Designing a minibinder for phosphopantetheine adenylyltransferase

This site on bacterial phosphopantetheine adenylyltransferase poses a problem of mixed chemistry. Its strands, helices and loops set greasy side chains beside charged groups and polar backbone. Covering the greasy parts is generally favorable, but a polar group that loses its water needs a new partner.

The target sequence is: MTIKAIYPGTFDPVTNGHSDLIVRASKLFSEVIVGVAASPSKQPRFDLKQRVTMIEQVTKHLTNVTVVGFSGLLVDFAKQHQAKVLIRGLRAVSDFEYEFQLANMNRRLSPDLESVFLTPAEENSFISSTLVKEVALHHGDVGQFVHPIVKKALQQN

The starting binder, 63 residues long, is: SNYFQVILLRYRKDKDGGLKLVEMIIMVVNAESEEAIKMAREIIEKVINNDKGDEFIIEFKKQ

Co-folded model of the target and the binder:
């Protein structure tokens, strides 16, 4: 059975936690779309084009992964791409209750859309884009947390 | 509505002989949808068949 899944997020920037989840998803589904949300209300550090480009570079070794920017409702994006699964990342049990409420809302808007929650690898489970940006702001080395192309982007103001 | 959580836990033996949780997958499945049930079964099969000597626990919880 061929299952197309969407992994949505802001990815500002993409981290090793994100890329771990993308690799795991690519093994479970016939096609994975990494949906990069414009998220203007979050005032992202990198613009949408930069975030899409960085993820494309990080995931270029995965033949069944496509990176697509979007705005508006996630369920509409999923319908547009005929996706049946939304992939969500989990770092802790407390994250699950919030993500579960979002999944329930998405199901009311699109009953054929199922949610699958994945954890990243243990060594990457605590990496967040916010933490990475904070470390980079204080001139710390982020090389253990992000791809080299992302590290280079964070060093350029 | 008629939903179940399917919780798949993957454990790997560490060097001390203990079991370490290395992956968790949670699916919220519409029990009234044969397509959703089939999809959940196929995901479980893909995870288990891509096995590297890990141990699995599968739990089902009614919502």
């Amino acid at each position: 059975m061929t299952i197309k899944a969407i992994y949505p997020g802001t990815f500002d920037p993409v981290t090793n936690g994100h890329s771990d989840l993308i690799v795991r998803a690519s093994k479970l589904f016939s096609e994975v779309i990494v949906g990069v949300a414009a998220s203007p209300s979050k005032q992202p550090r990198f613009d949408l084009k930069q975030r899409v480009t960085m993820i494309e570079q990080v995931t270029k070794h995965l033949t069944n992964v496509t990176v697509v920017g979007f705005s508006g409702l996630l369920v509409d994006f999923a319908k547009q791409h005929q996706a049946k699964v939304l992939i969500r990342g989990l770092r802790a049990v407390s994250d699950f209750e919030y993500e579960f409420q979002l999944a329930n809302m998405n199901r009311r808007l699109s009953p054929d859309l199922e949610s699958v929650f994945l954890t990243p690898a243990e060594e990457n489970s605590f990496i967040s884009s916010t933490l990475v940006k904070e470390v980079a702001l204080h001139h710390g080395d982020v090389g253990q947390f992000v791809h080299p192309i992302v590290k280079k982007a964070l060093q350029q103001n | 509505s008629n939903y179940f959580q399917v919780i798949l836990l993957r454990y790997r033996k560490d060097k001390d002989g203990g079991l370490k949780l290395v992956e968790m997958i949670i699916m919220v499945v519409n029990a009234e949808s044969e397509e959703a049930i089939k999809m959940a079964r196929e995901i479980i099969e893909k995870v288990i068949n891509n096995d590297k000597g890990d141990e699995f626990i599968i739990e089902f919880k009614k919502q």

Every structure and binding outcome here comes from computation, and nothing is measured. Each candidate is built on the best design so far, the incumbent, and compared with it.

1. Between the starting design and the M39I candidate, the better predicted binder is the candidate, which becomes the incumbent. On the binder's helix, Met39 lies against the target's Met1, Ile3, Val85 and Glu114, whereas Ile39 keeps only Ile3. Binder Lys46 also loses its hydrogen bond to the backbone of target Leu28. The contacts do not explain the gain, though a compact, less flexible side chain may fit better.

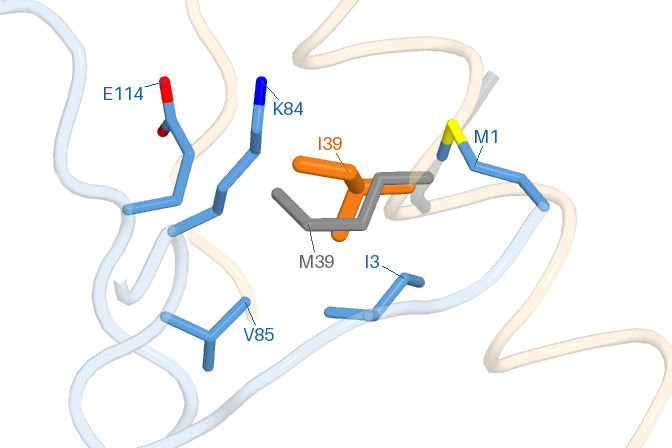
M39I, with the old side chain gray, the new one orange, and target Met1, Ile3, Lys84, Val85 and Glu114 blue. In every panel, a dashed line is a polar contact in that particular model; the discussion ignores those that don't recur across predictions.

2. Consider E23V with E35M, a pair predicted to worsen binding. Glu23, on the binder's second strand, and Glu35, on its helix, form salt bridges with target Arg24 and Lys84, respectively. Their hydrophobic successors only graze the target. Lost charge pairing is a plausible cause, but neither replacement is isolated.

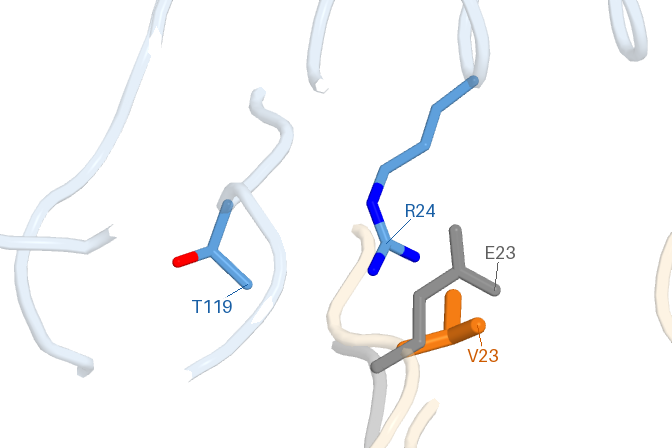
E23V with target Arg24 and Thr119.

3. With V28I installed, the binder is expected to be roughly equivalent, so the incumbent stays. On the second strand, Val28 rests on target Phe100. Isoleucine reaches target Phe117 too, to no evident benefit.

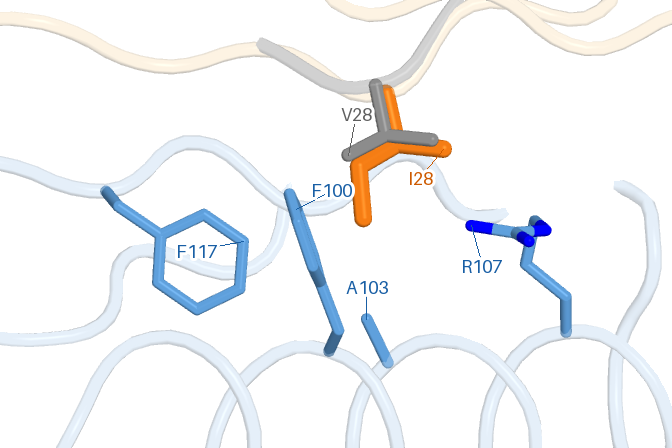
V28I with target Phe100, Ala103, Arg107 and Phe117.

4. The candidate bearing I39K and E42Q falls far below the incumbent in predicted binding. On the helix, Gln42 touches target Met1 as glutamate does, while Lys39 retains target Ile3 and meets target Lys84. A positive charge on a greasy patch, beside another lysine, is probably costly.

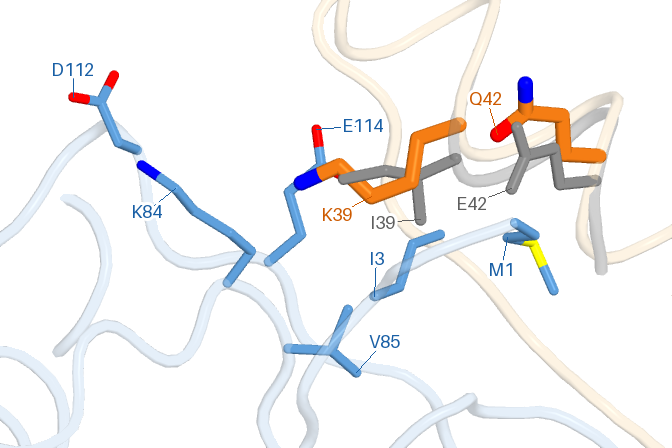
I39K and E42Q with target residues including Met1, Ile3 and Lys84.

5. With I39K alone, the binder's modelled hold is far weaker. The incumbent seats Ile39 against target Ile3, but this candidate cannot be placed reliably. Lysine is thus enough for a large loss, supporting the idea that this position needs a hydrophobic residue.

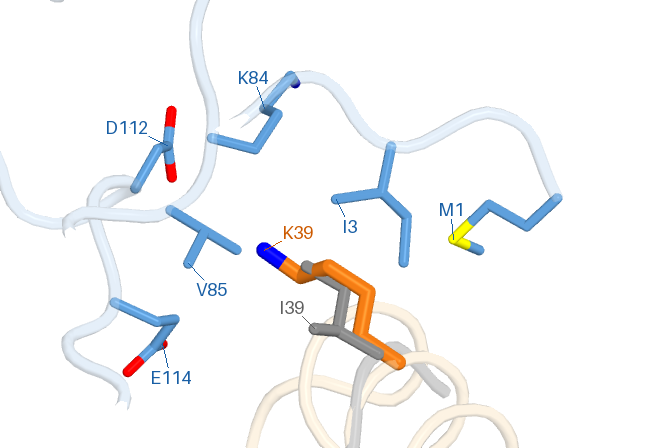
I39K with target residues including Ile3, Lys84 and Val85.

6. As long as D14L and M24I are included together, the binder is expected to track the incumbent, which stays. Position 14, on the first strand, has no lasting target contact either way. On the second strand, Ile24 preserves Met24's packing and hydrogen bonds with target Thr119, understandably, since those bonds use the binder's backbone.

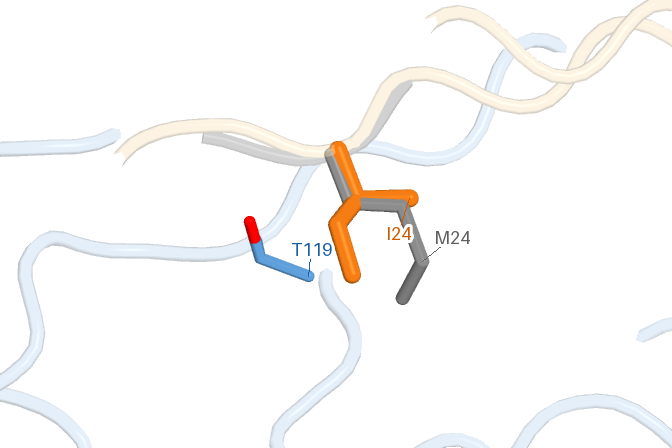
M24I with target Thr119.

7. Of the incumbent and the candidate with I25M and K46V, the better predicted binder is the incumbent. On the second strand, Met25 adds target Val116 to isoleucine's contact with target Leu118, and on the helix Val46 touches target Leu28 as lysine does. Binder Ile39, however, trades target Ile3 for Lys84. Disturbed helix packing may be the cost, and either replacement could cause it.

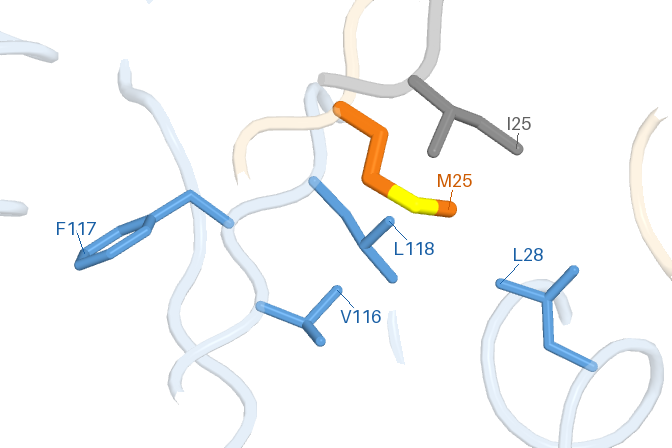
I25M with target Leu28, Val116, Phe117 and Leu118.

8. Consider L8V, which leaves predicted binding about the same and is not kept. Neither side chain at this first-strand position steadily engages the target, and a new contact between binder Val28 and target Arg107 brings no clear advantage.

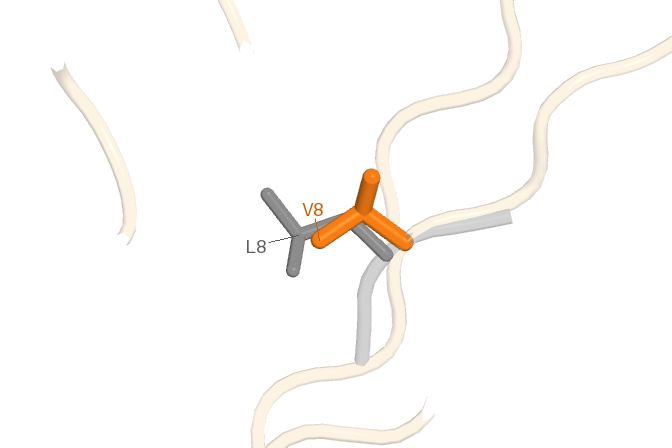
L8V, with no target residue near enough to draw.

9. With V28P installed, the binder is predicted to be about equivalent, and valine stays. Proline keeps the contact with target Phe100 and adds Phe117. Although proline often disrupts strands, its small hydrophobic ring seems acceptable against these aromatics.

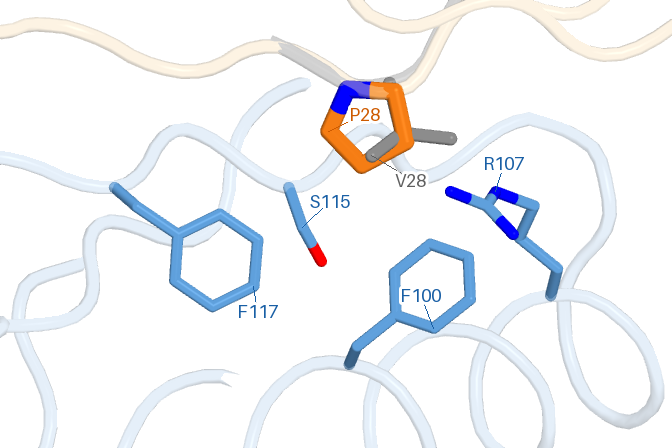
V28P with target Phe100, Arg107, Ser115 and Phe117.

10. The candidate bearing I43A performs like the incumbent in the prediction and is set aside. Helix residue Ile43 meets target Phe29, whereas alanine meets target Leu28 as the binder shifts. Binder Tyr3 moves from target Arg107 to Phe96 and Phe100, while a salt bridge and a backbone hydrogen bond disappear. Gains and losses may cancel.

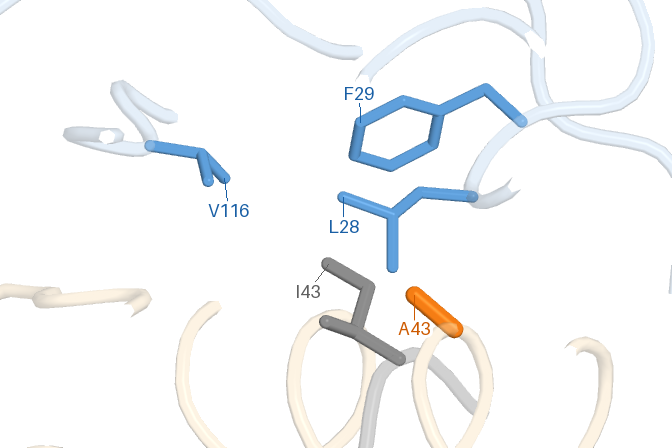
I43A with target Leu28, Phe29 and Val116.

11. In the Q63T candidate, the modelled hold is essentially unchanged, so the incumbent remains. The binder's terminal Gln63 leans on target Phe100, while threonine finds no steady partner, suggesting that this contact is dispensable.

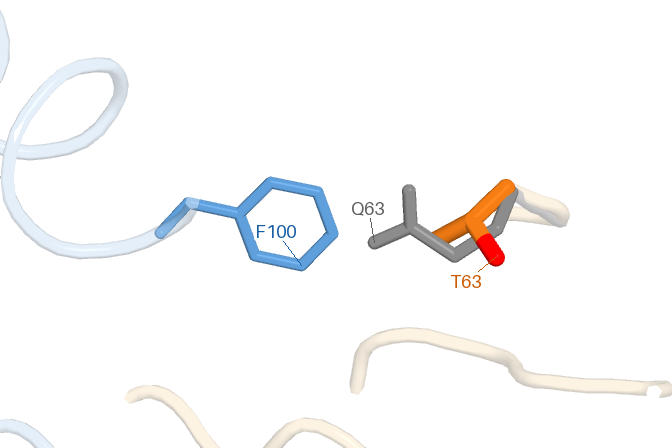
Q63T with target Phe100.

12. With both E23Q and A36Q included, the binder is expected to outbind the incumbent by far, and both carry forward. Gln23 gives up the salt bridge with target Arg24. On the helix, Gln36 keeps alanine's contact with target Glu114 and adds a hydrogen bond to the backbone of target Pro111. Binder Ile39 also gains Glu114, while binder Met24 loses its backbone pairing with target Thr119. The new loop contacts may outweigh the losses, though this pair cannot apportion credit.

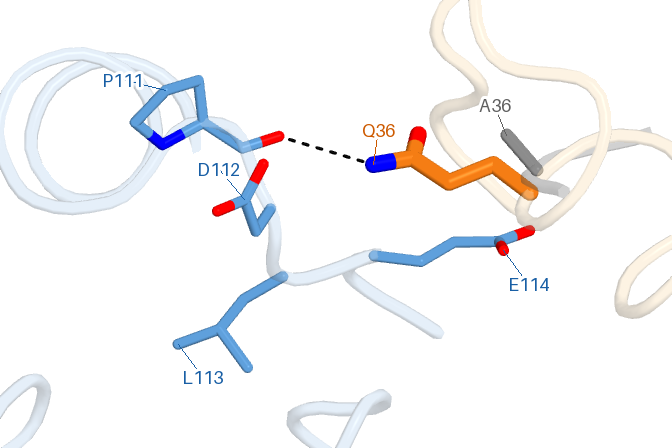
A36Q with target Pro111, Asp112, Leu113 and Glu114.

13. Between the new incumbent and the Q36A candidate, the better predicted binder is the incumbent. Alanine still touches target Glu114, but the bond to target Pro111 goes, as does binder Ile39's contact with Glu114. This reversal isolates a contribution from Gln36, probably through its longer reach and hydrogen-bonding amide.

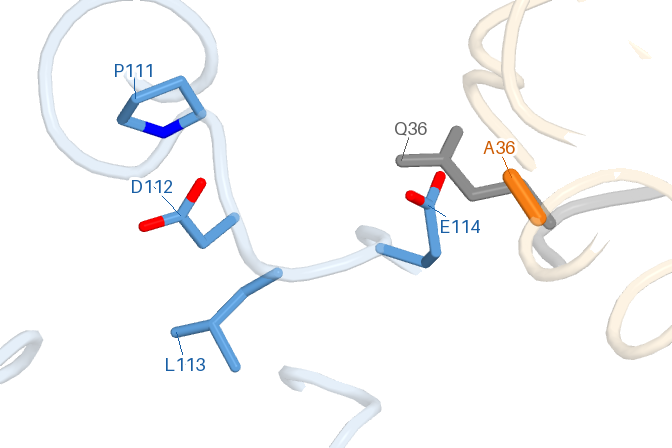
Q36A with the target loop from Pro111 to Glu114.

14. Consider V22Q with Q36E, which greatly worsens predicted binding and leaves the binder's placement uncertain. In the incumbent, second-strand Val22 only brushes target Arg24, while Gln36 bonds to target Pro111. Glutamate cannot donate that hydrogen bond and may be repelled by target Asp112 and Glu114, although V22Q could share the blame.

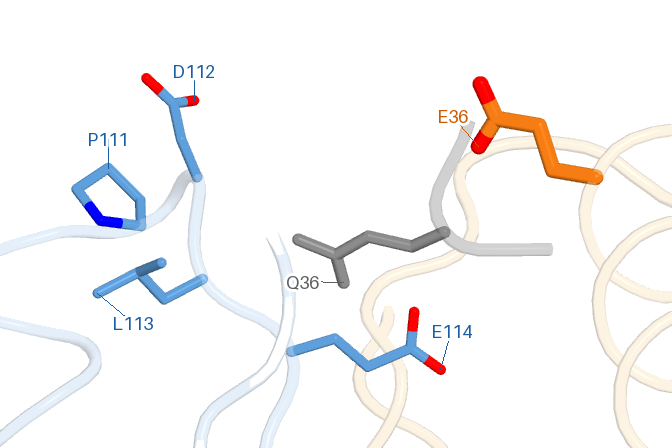
Q36E, laid onto the earlier design's pose, with target Pro111, Asp112, Leu113 and Glu114.

15. With M24P installed, the binder is predicted to be inferior. Met24 sits against target Thr119, whereas proline merely skims target Phe117, Leu118 and Thr119. Since isoleucine is tolerated here in an earlier candidate, the trouble is probably proline's constrained backbone and missing amide hydrogen.

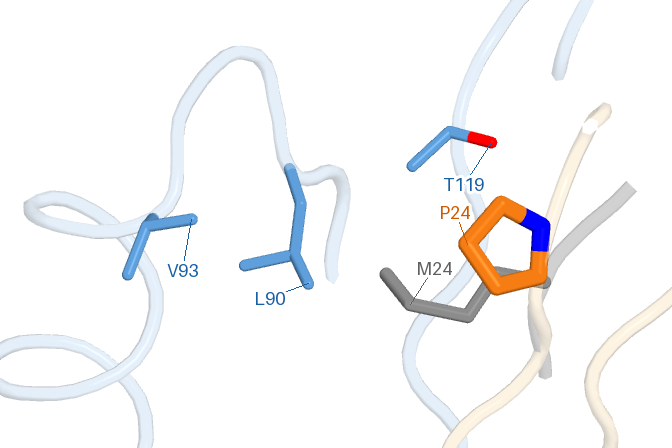
M24P with target Leu90, Val93 and Thr119.

16. The candidate bearing E42S roughly matches the incumbent in predicted binding and is not adopted. Helix residue Glu42 rests on target Met1, while the shorter serine only just reaches target Met1 and Ile3. Close packing here appears to matter little.

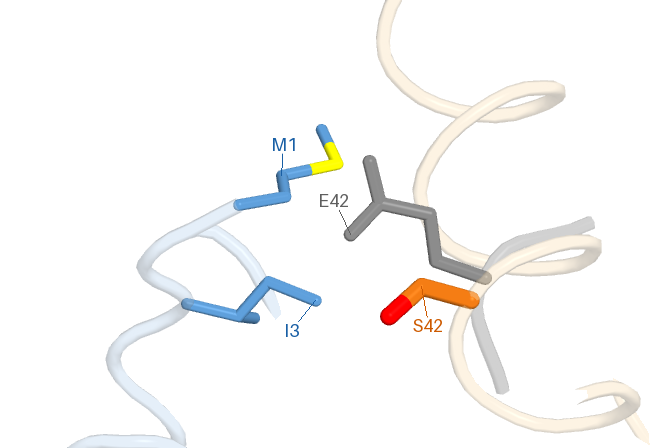
E42S with target Met1 and Ile3.

17. In the candidate with V28I and N50L, the computed hold is far weaker. Binder Val28 contacts target Phe100, Arg107 and Phe117 and pairs with the backbone of Ser115. In the shifted candidate, Ile28 instead pairs with target Phe117 and touches Leu118. Helix position 50, previously without a steady partner, grazes target Glu97. A slipped strand alignment may explain the loss. V28I alone is neutral on an earlier incumbent, so N50L, the combination or the changed background could be responsible.

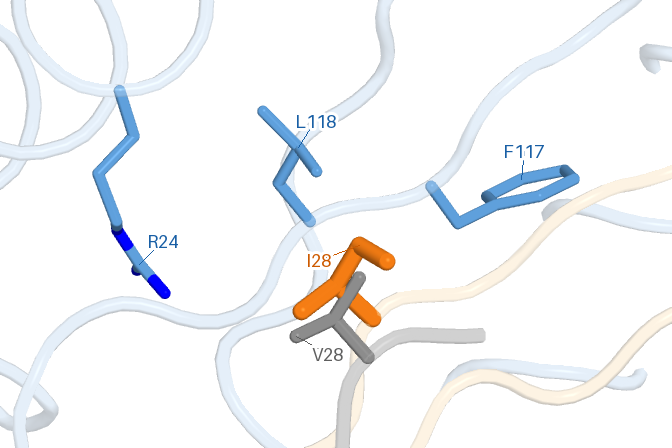
V28I, with the old binder laid onto the new pose, beside target Arg24, Phe117 and Leu118.

The best design overall is candidate 12, which carries E23Q, A36Q and M39I. Its modelled interface is confident, and it is predicted to bind far better than the start.

Its sequence is: SNYFQVILLRYRKDKDGGLKLVQMIIMVVNAESEEQIKIAREIIEKVINNDKGDEFIIEFKKQ

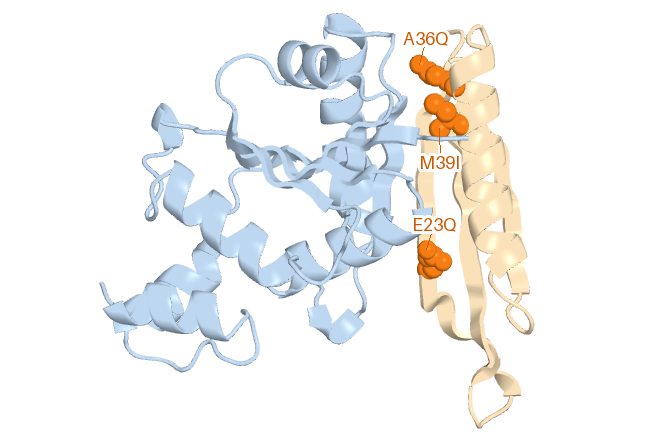
The final complex, with the target pale blue, the binder pale orange, and the side chains changed by E23Q, A36Q and M39I as orange spheres.

The predictions favor a hydrophobic binder strand running along the target's own. Binder Met24, Ile25 and Met27 cover target Thr119, Leu118 and Val116. Binder Ile26 and Val28 pair with the backbone of target Phe117 and Ser115 while packing against its phenylalanines. On the binder's helix, they favor a compact hydrophobic residue at 39, against target Ile3, and a neutral hydrogen-bond donor at 36, long enough to reach target Pro111. Binder Glu35 retains its salt bridge to target Lys84, though its separate value is untested.

Binder positions 8, 42, 43 and 63 tolerate the smaller residues tried. The predictions disfavor lysine at 39, proline at 24 and alanine at 36. On the less direct evidence of paired replacements, they also argue against an acid at 36, hydrophobic residues at both 23 and 35, and changes that unseat Ile39 or slide the strand out of alignment.